A nanobody against a DUF1659 domain-containing protein from Dialister

Target, the DUF1659 domain-containing protein (possibly one domain of it): MAVKKEAYDVKVQIRFENGTNSYGKTAVKTMSLGQIKLGATDQELLDAGTALAGLSSMPLAGIRRIDTGDLVEG
Binder, the starting nanobody and first parent sequence: EVQLQASGGGLVQAGGSLRLSCAASGRTSDSFVTAWFRQAPGKEREFVTAIFPSVGLTSYTDSVKGRFTISRDNAKNTVYLEMNSLKPEDTAVYYCATARASLVKRVGDTSQFDYWGQGTQVTVSS

The two are predicted to dock like this:
Amino acid sequence: MAVKKEAYDVKVQIRFENGTNSYGKTAVKTMSLGQIKLGATDQELLDAGTALAGLSSMPLAGIRRIDTGDLVEG
Amino acid sequence: EVQLQASGGGLVQAGGSLRLSCAASGRTSDSFVTAWFRQAPGKEREFVTAIFPSVGLTSYTDSVKGRFTISRDNAKNTVYLEMNSLKPEDTAVYYCATARASLVKRVGDTSQFDYWGQGTQVTVSS
């Protein structure tokens, strides 16, 4: 029996550089977007997230995909 | 070739509602981003909202969040903008625009959109 992940939610975070924190490291500000179609590809999400990040003057730190799923035996 | 027809504008009292439509003819797909821009007299065209149908993402400029809703009806190849709680500062000509999502690096950059509808006037009286 193989173990698999049954995804039921996808979220995307647009991460922006937000200066330097009190420890001297780059601070990050995150905009979280939900209601993402489960079938969305990584490339589609990168393209859309990057396009939306362009509305901000803050430098883009990255686009993060978060999948939530149950582990089950197949 | 894609042609866009924007419609649904009009005169409305503050607090009122309107629904704009952006009907596409020609070949579009879920890989196109569609955005609404608006231009008030004497101002530059500004971003209002966009939809990325392939992933289900939508975005809104801060001044319209909670009042405006963008959606797409794939069967009619039409994007809608539902505008509620309208304010006089929403008065503008509204334009829809579309391009392949992979080619748009900044949704607020009008030069990155290949196809534009004619504008539809929205006037909100106090």

The site on the target combines two helices' worth of residues (E44, L45, D47, A48, T50, A51, L52, G54, L55) with strand residues M31 and L33 and loop residues Q35, I36, K37 and A40. Much of it is nonpolar, with charge at K37, E44 and D47. Every structure here is a computer prediction, and every verdict on binding comes from how those predicted interfaces score; nothing was measured.

In the starting binder, CDR2 does much of the work. F52 lies against the target's A48, A51 and L52, L57 against L33, I36 and L52, and V55 against A40, E44 and L45. The backbones of P53 and V55 hydrogen-bond to K37, and S59 meets L52. In CDR3, V107 covers A51, L52 and L55 and shares a backbone hydrogen bond with A51, while the R106 side chain hydrogen-bonds to the backbone of G54. Framework residue F47 adds contact with L55. Numbering runs sequentially along each chain, not by an antibody scheme. A trial's mutations are carried forward only if they score above the parent sequence.

Problem: Trial 1 makes F52D + V55W in CDR2 and R106H in CDR3. Is the set expected to help or hurt?
Solution: It is expected to hurt, and badly. F52 had covered A48, A51 and L52, V55 had covered A40, E44 and L45, and R106 had bonded to G54. The prediction no longer settles on a binding pose, so no new contacts can be read. A likely contributor is D52, which would put a negative charge against a nonpolar patch.

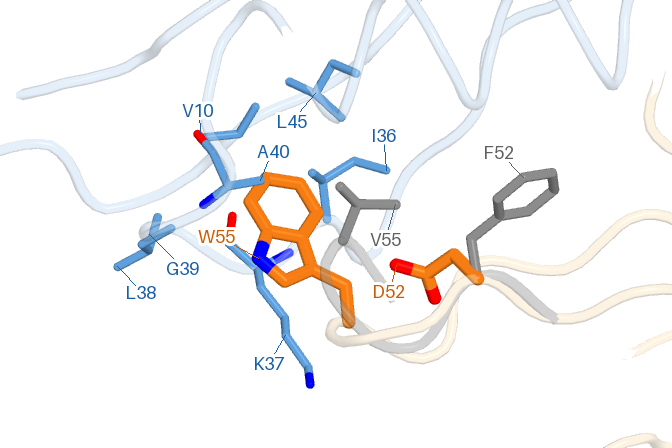
F52D and V55W near target residues I36, K37, A40 and L45, with the old side chains gray, the new ones orange and the target blue, laid onto the earlier design's pose. The close-ups each come from a single predicted structure, whose polar contacts are dashed; some don't hold up in repeat predictions, and the text doesn't count them.

Problem: Trial 2 makes S54K in CDR2 with S102F + V107S in CDR3. What does the prediction say?
Solution: The set is predicted to be strongly deleterious. V107 had filled a nonpolar spot formed by A51, L52 and L55; S54 and S102 made only light contact, with K37, A40 and E44 and with D47. The new pose is too uncertain to interpret. Serine at 107 is smaller and more polar, which probably suits that spot poorly.

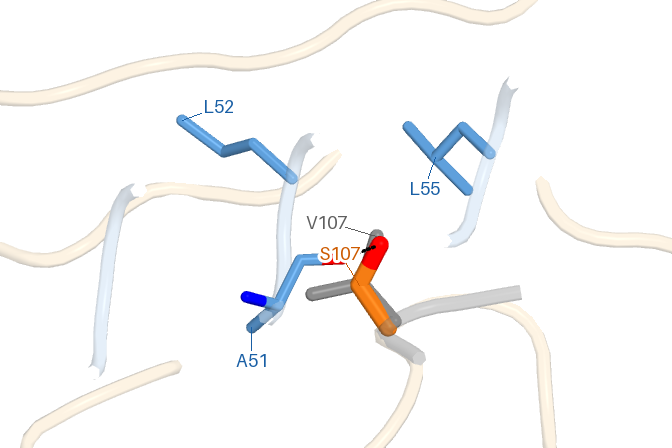
V107S beside target residues A51, L52 and L55.

Problem: Trial 3 combines D30F in CDR1, V55I in CDR2 and S102Y in CDR3. Advantageous, tolerated or damaging?
Solution: Damaging, by prediction. I55 keeps all of V55's contacts, Y102 still just grazes D47, and S54 even gains a hydrogen bond to E44. What disappears is D30's light contact with K37. Losing a negative charge near a positive one may be part of the cost, though the three mutations are not separated.

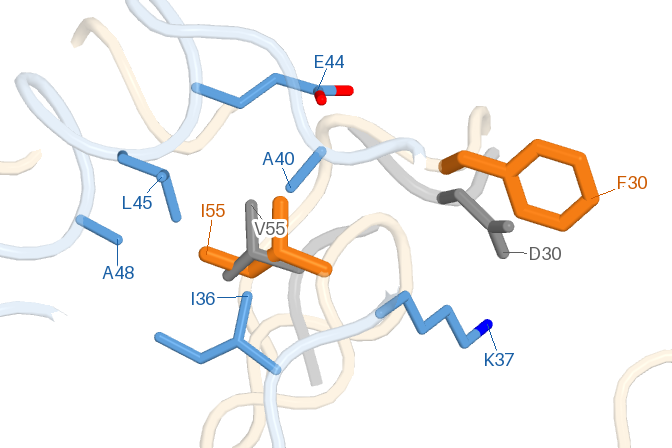
V55I and D30F near target residues K37, A40, E44 and L45.

Problem: Trial 4 tests D30S + P53L + K105R, one mutation in each CDR. Does it score above or below the parent sequence?
Solution: Below. D30's slight contact with K37 is lost again, and R105 keeps its light touch on T50 and A51 but not on G54. L53 retains the hydrogen bond to K37, as it can, because the backbone makes it. The missing charge at position 30 is again a plausible factor, not a proven one.

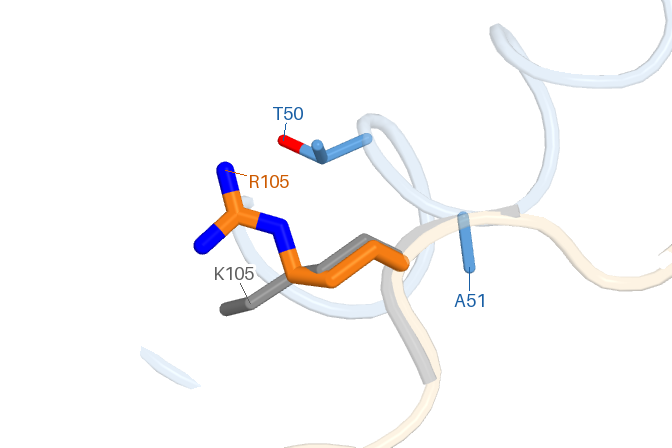
K105R near target residues T50 and A51.

Problem: Trial 5 makes F52W in CDR2 and V107W + G108N in CDR3. Can larger aromatic rings improve the fit?
Solution: The model expects them to hurt, by a wide margin. F52 and V107 both sat on A51 and L52, with V107 also reaching L55, which G108 brushed. No trustworthy pose remains. Tryptophan is much bulkier than valine, so crowding at 107 is a reasonable suspicion.

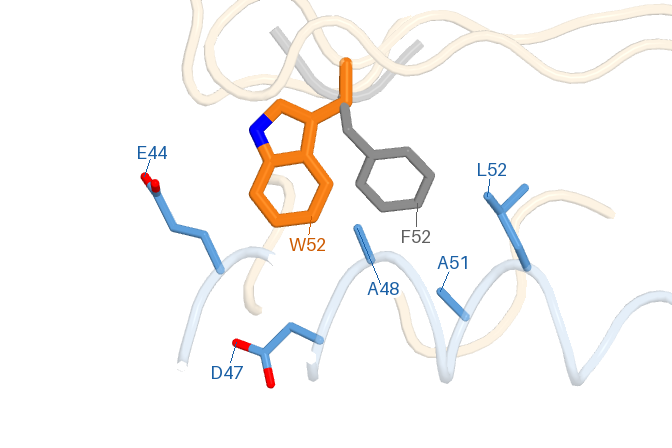
F52W near target residues A48, A51 and L52.

Problem: Trial 6 stays within CDR3: K105R + R106H + G108V. Is it beneficial, neutral or deleterious?
Solution: It is predicted to be deleterious. H106 loses the hydrogen bond to G54's backbone and only grazes A51 and G54. R105 no longer reaches G54, while V108 adds a faint touch there and keeps L55. The weaker hold on G54 could matter, but the trial cannot say which mutation is responsible.

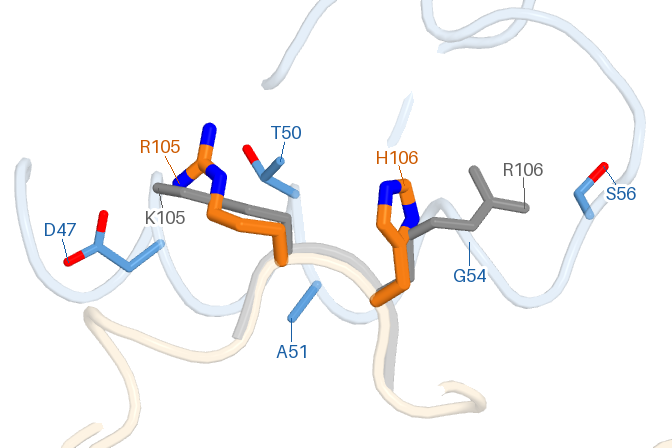
R106H and K105R near target residues T50, A51 and G54.

Problem: Trial 7 makes F52R + L57F in CDR2 and A101K in CDR3. How does it fare?
Solution: It scores far below the parent sequence. F52 and L57 had lined a nonpolar stretch including A48, A51, L33, I36 and L52, and A101 had lightly met D47. The replacements have no reliable predicted placement. R52 brings a positive charge to a nonpolar patch, a probable handicap.

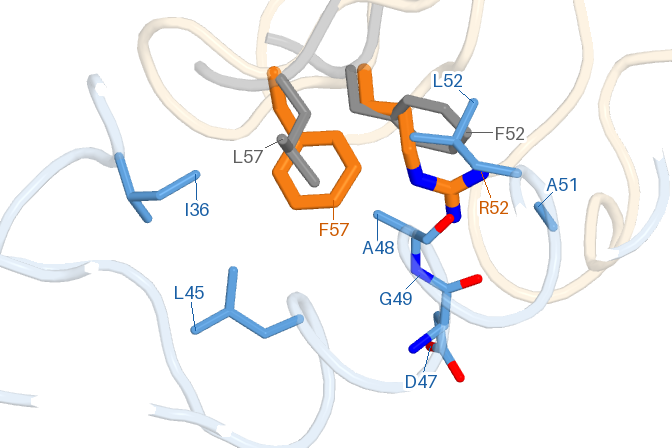
L57F and F52R near target residues I36, A48, A51 and L52, laid onto the earlier design's pose.

Problem: Trial 8 makes S29D in CDR1, V55I in CDR2 and G108V in CDR3. Would such mild contact changes be tolerated?
Solution: They are predicted to be highly damaging. Yet residue 29 meets nothing on the target before or after, I55 repeats V55's contacts, and V108 adds only a light touch on G54 to the one on L55. The contacts do not explain so large a drop.

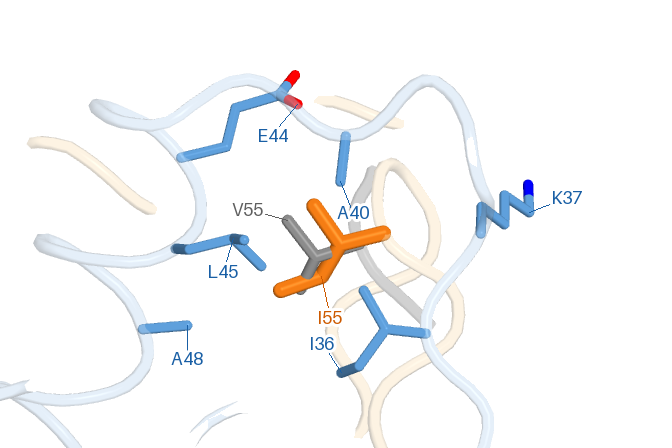
V55I near target residues K37, A40, E44 and L45.

Problem: Trial 9 combines S31L in CDR1, P53L in CDR2 and R106A in CDR3. Help or hurt?
Solution: It is expected to hurt. A106 still rests on G54 but cannot make arginine's side-chain hydrogen bond. L31 finds no partner, and L53 keeps the backbone bond to K37. Elsewhere F32 gains D47 and A48, and S54 bonds to E44. With gains and losses mixed, the cause stays open.

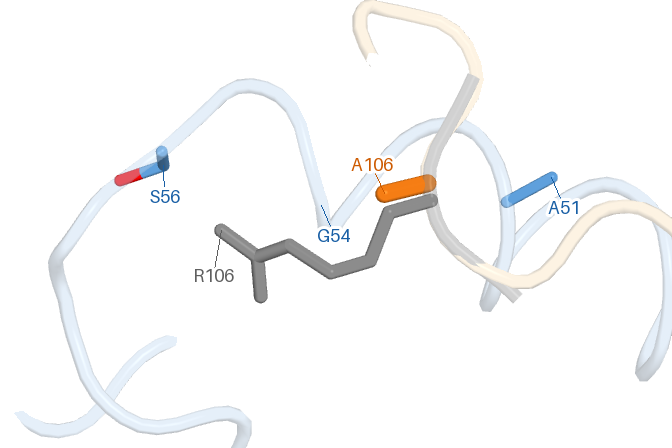
R106A near target residues A51 and G54.

Problem: Trial 10 changes only CDR2: F52Y + P53Q + L57M. Do the new side chains pay off?
Solution: No; the set scores below the parent sequence. M57 actually reaches more of the target, adding V12 and A48 to L33, I36 and L52, and Q53 keeps the backbone bond to K37. Y52, however, loses A51. Tyrosine's added polarity may suit this patch less well, and extra contacts at 57 do not rescue the design.

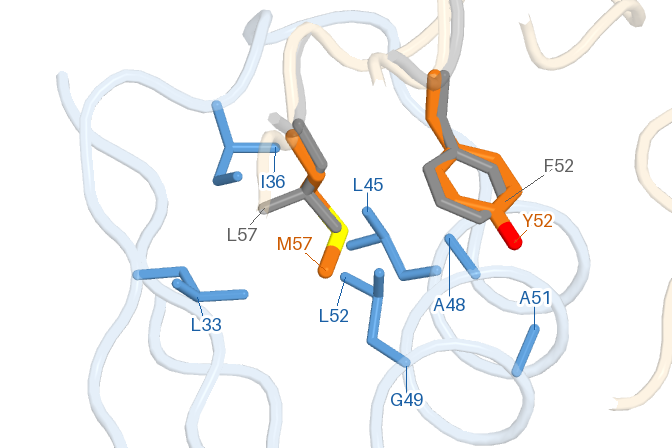
L57M and F52Y near target residues L33, I36, A48, A51 and L52.

Problem: Trial 11 makes L57I in CDR2 and S102G + R106G in CDR3. What happens when all three side chains change to these?
Solution: The set is predicted to be advantageous, and it becomes the new parent sequence. Surprisingly, contacts shrink: I57 keeps L33 and I36 but gives up L52, G102 still grazes D47, and G106 loses the hydrogen bond to G54, leaving light touches there and on A51. The contacts do not explain the gain, but they suggest that the R106 bond is not essential.

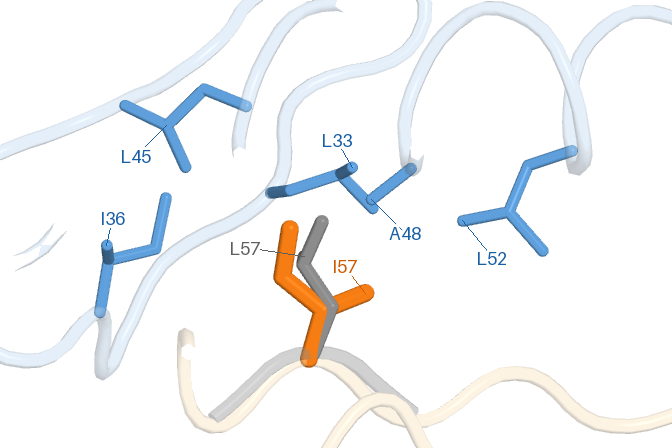
L57I near target residues L33, I36 and L52.

Problem: Trial 12 adds S59F in CDR2 and K105R + G106D in CDR3. Is this expected to help or hurt?
Solution: It is expected to help, and these mutations are carried forward too. S59 had met only L52; F59 covers M31, L52 and L55. D106 rests on G54, and R105 matches the lysine's light contacts with T50, A51 and G54. A large aromatic ring among nonpolar residues is the likeliest contributor, though the mutations came together.

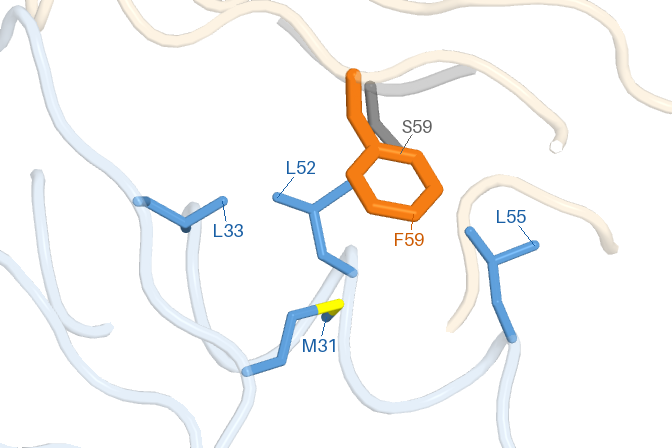
S59F near target residues M31, L52 and L55.

Problem: Trial 13 makes S54K in CDR2 and V104E + R105K in CDR3. Can a new charge pair lift the score?
Solution: Not here: the set is predicted to be deleterious. K54 does form a salt bridge with E44. But E104 loses V104's contact with A51, and K105 touches only A51, where R105 also met T50 and G54. Swapping a nonpolar side chain for a charged one at 104 may outweigh the new pair.

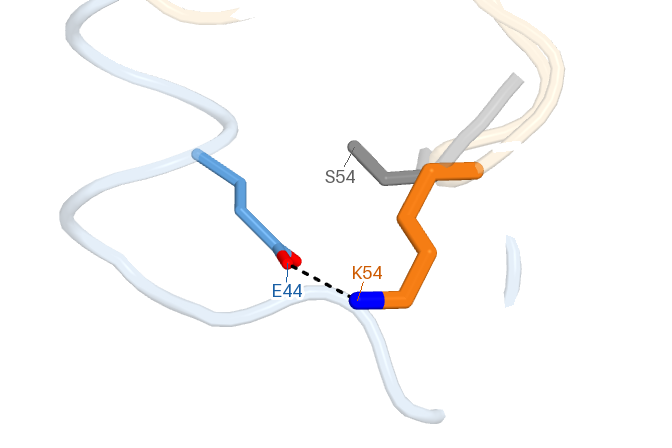
S54K beside target residue E44.

Problem: Trial 14 makes F52I + I57L in CDR2 and G108T in CDR3. Note that I57L restores the starting residue. Does the set score above or below?
Solution: Far below. F52 had covered A48, A51 and L52, I57 had covered L33 and I36, and G108 had brushed L55; none of the new placements is dependable. Isoleucine lacks phenylalanine's broad aromatic ring, which may leave the patch under 52 poorly filled, but the mutations are not separated.

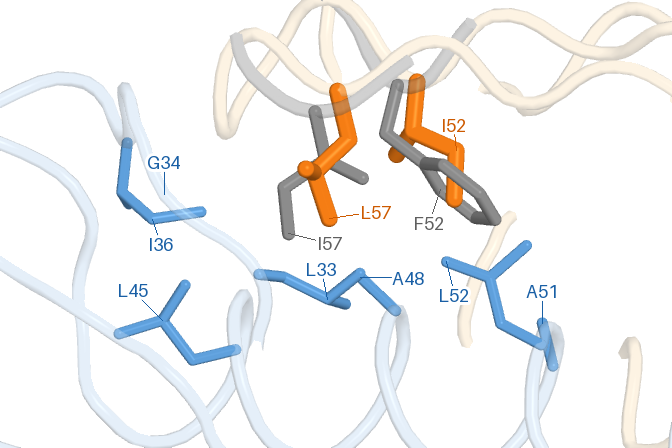
I57L and F52I near target residues L33, I36, A48, A51 and L52.

Problem: Trial 15 makes F59L in CDR2 with G102L + D106P in CDR3. Tolerated or damaging?
Solution: Severely damaging, according to the prediction. F59 had spanned M31, L52 and L55, D106 had rested on G54, and G102 had lightly met D47. The interface can no longer be placed with confidence. Leucine is nonpolar but smaller than phenylalanine, so it may cover less of the site.

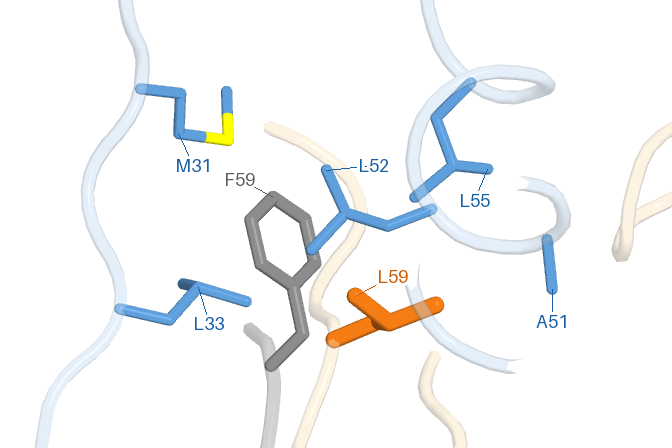
F59L near target residues M31, L52 and L55.

Problem: Trial 16 makes F52Y + G56D in CDR2 and V107F in CDR3. What is the expected effect?
Solution: A large loss. V107 had fitted against A51, L52 and L55 with its backbone bond to A51, F52 had covered A48, A51 and L52, and G56 had brushed Q35 and K37. No clear pose replaces these. As with tryptophan, an aromatic ring may simply be too big at 107.

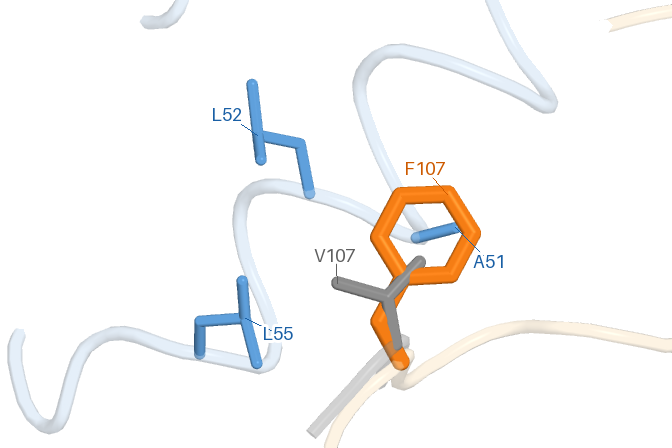
V107F near target residues A51, L52 and L55.

Problem: Trial 17 makes V55Q + G56D in CDR2 and D106L in CDR3. Beneficial, neutral or deleterious?
Solution: Strongly deleterious, the model predicts. V55 had packed against A40, E44 and L45 and bonded to K37 through its backbone; G56 had touched Q35 and K37, and D106 had met G54. The resulting pose cannot be trusted. Glutamine is larger and more polar than valine, which may fit the spot badly.

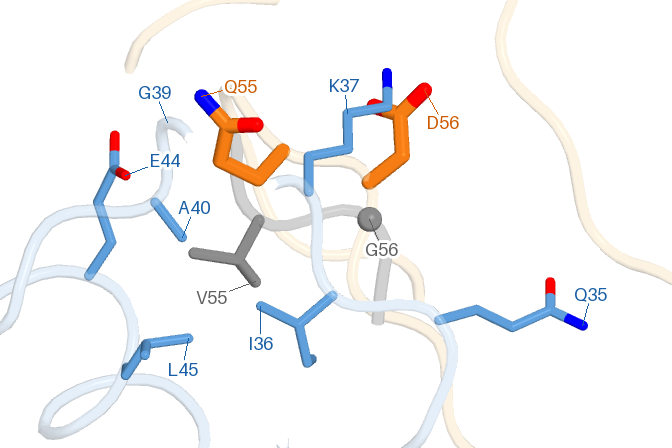
V55Q and G56D near target residues Q35, K37, A40, E44 and L45.

Problem: Trial 18 makes S54N in CDR2 and V107L + G108L in CDR3. Does more nonpolar bulk help?
Solution: It is expected to hurt. L107 keeps every contact of V107, L108 gains firmer contact with G54 and L55, and N54 settles against E44. The visible loss is V104's contact with A51. Perhaps the bulkier leucines crowd it, but the contacts only partly account for the result.

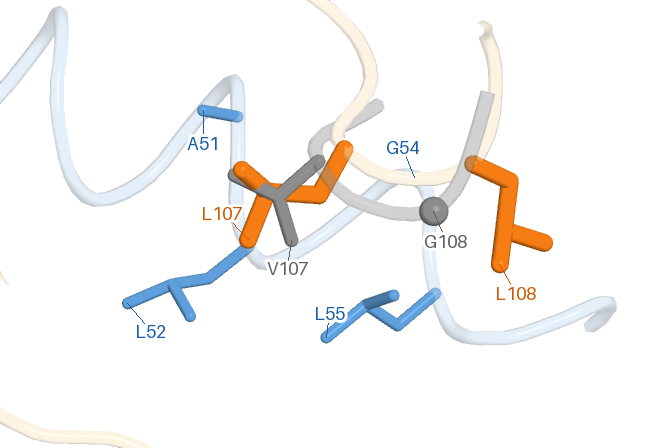
V107L and G108L near target residues A51, L52, G54 and L55.

Problem: Trial 19 makes D30Y in CDR1 and G102N + V107H in CDR3. How does the binder respond?
Solution: It scores far below the parent sequence, and the whole pose shifts. None of the three new residues holds a steady contact. F32 picks up D47, A48 and A51, but F59 loses L55 and D106 loses G54. Histidine is more polar than valine, a poor match for the nonpolar spot that V107 had filled.

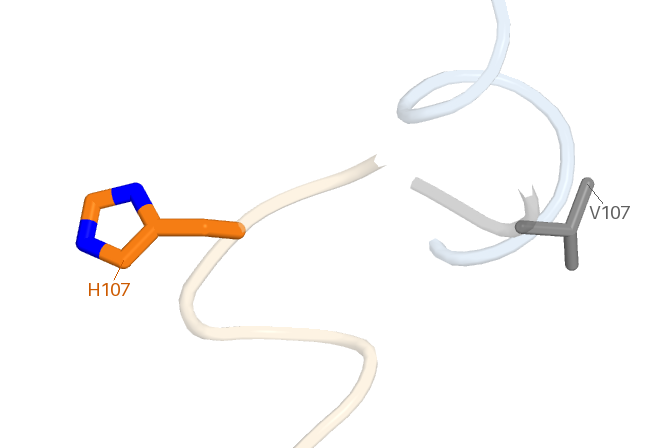
V107H with the old binder laid onto the new pose, where no target residue is close enough to be drawn.

The overall best is therefore the design from trial 12, which carries L57I + S59F + S102G + K105R + R106D relative to the start and is predicted to be far better than it.
Final binder: EVQLQASGGGLVQAGGSLRLSCAASGRTSDSFVTAWFRQAPGKEREFVTAIFPSVGITFYTDSVKGRFTISRDNAKNTVYLEMNSLKPEDTAVYYCATARAGLVRDVGDTSQFDYWGQGTQVTVSS

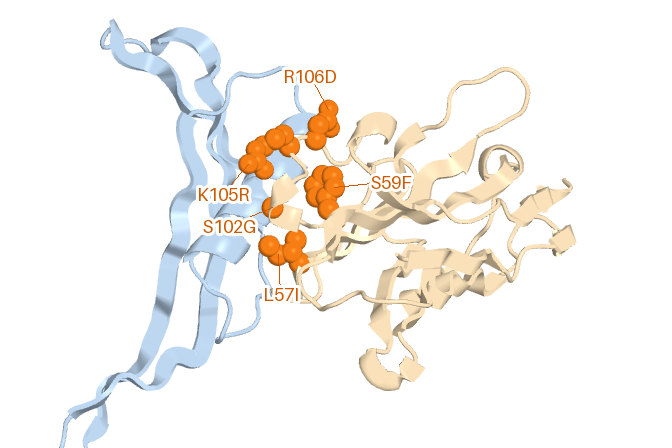
The whole final complex, with the target pale blue, the binder pale orange and the side chains that differ from the start shown as orange spheres.

What does this target want from a binder? The predictions favor nonpolar side chains of the right size over its nonpolar surface. At 52, phenylalanine covers A48, A51 and L52; every set replacing it, whether with a charged, aliphatic or other aromatic residue, scores lower. At 107, valine suits A51, L52 and L55; polar or aromatic substitutes come with large losses, and leucine with a smaller one. At 55, valine is favored beside A40, E44 and L45, although isoleucine makes the same contacts. Phenylalanine at 59 and isoleucine at 57 belong to the improved sets, but neither was tested alone. Valine at 104 is worth keeping against A51.

Around the edges the lessons are softer. Aspartate at 30, near K37, is favored over the uncharged residues tried. Glycine is the safer choice at 56, 102 and 108. Position 106 accepts aspartate beside G54, and arginine's hydrogen bond there seems dispensable. Arginine at 105 appears in both losing and winning sets, so it decides little by itself. Above all, avoid charge at 52 and 104 and excess bulk at 107, and do not count on added contacts or a new salt bridge to make up for a disturbed nonpolar core. Because mutations were tried in groups, these remain predicted preferences, not proven rules.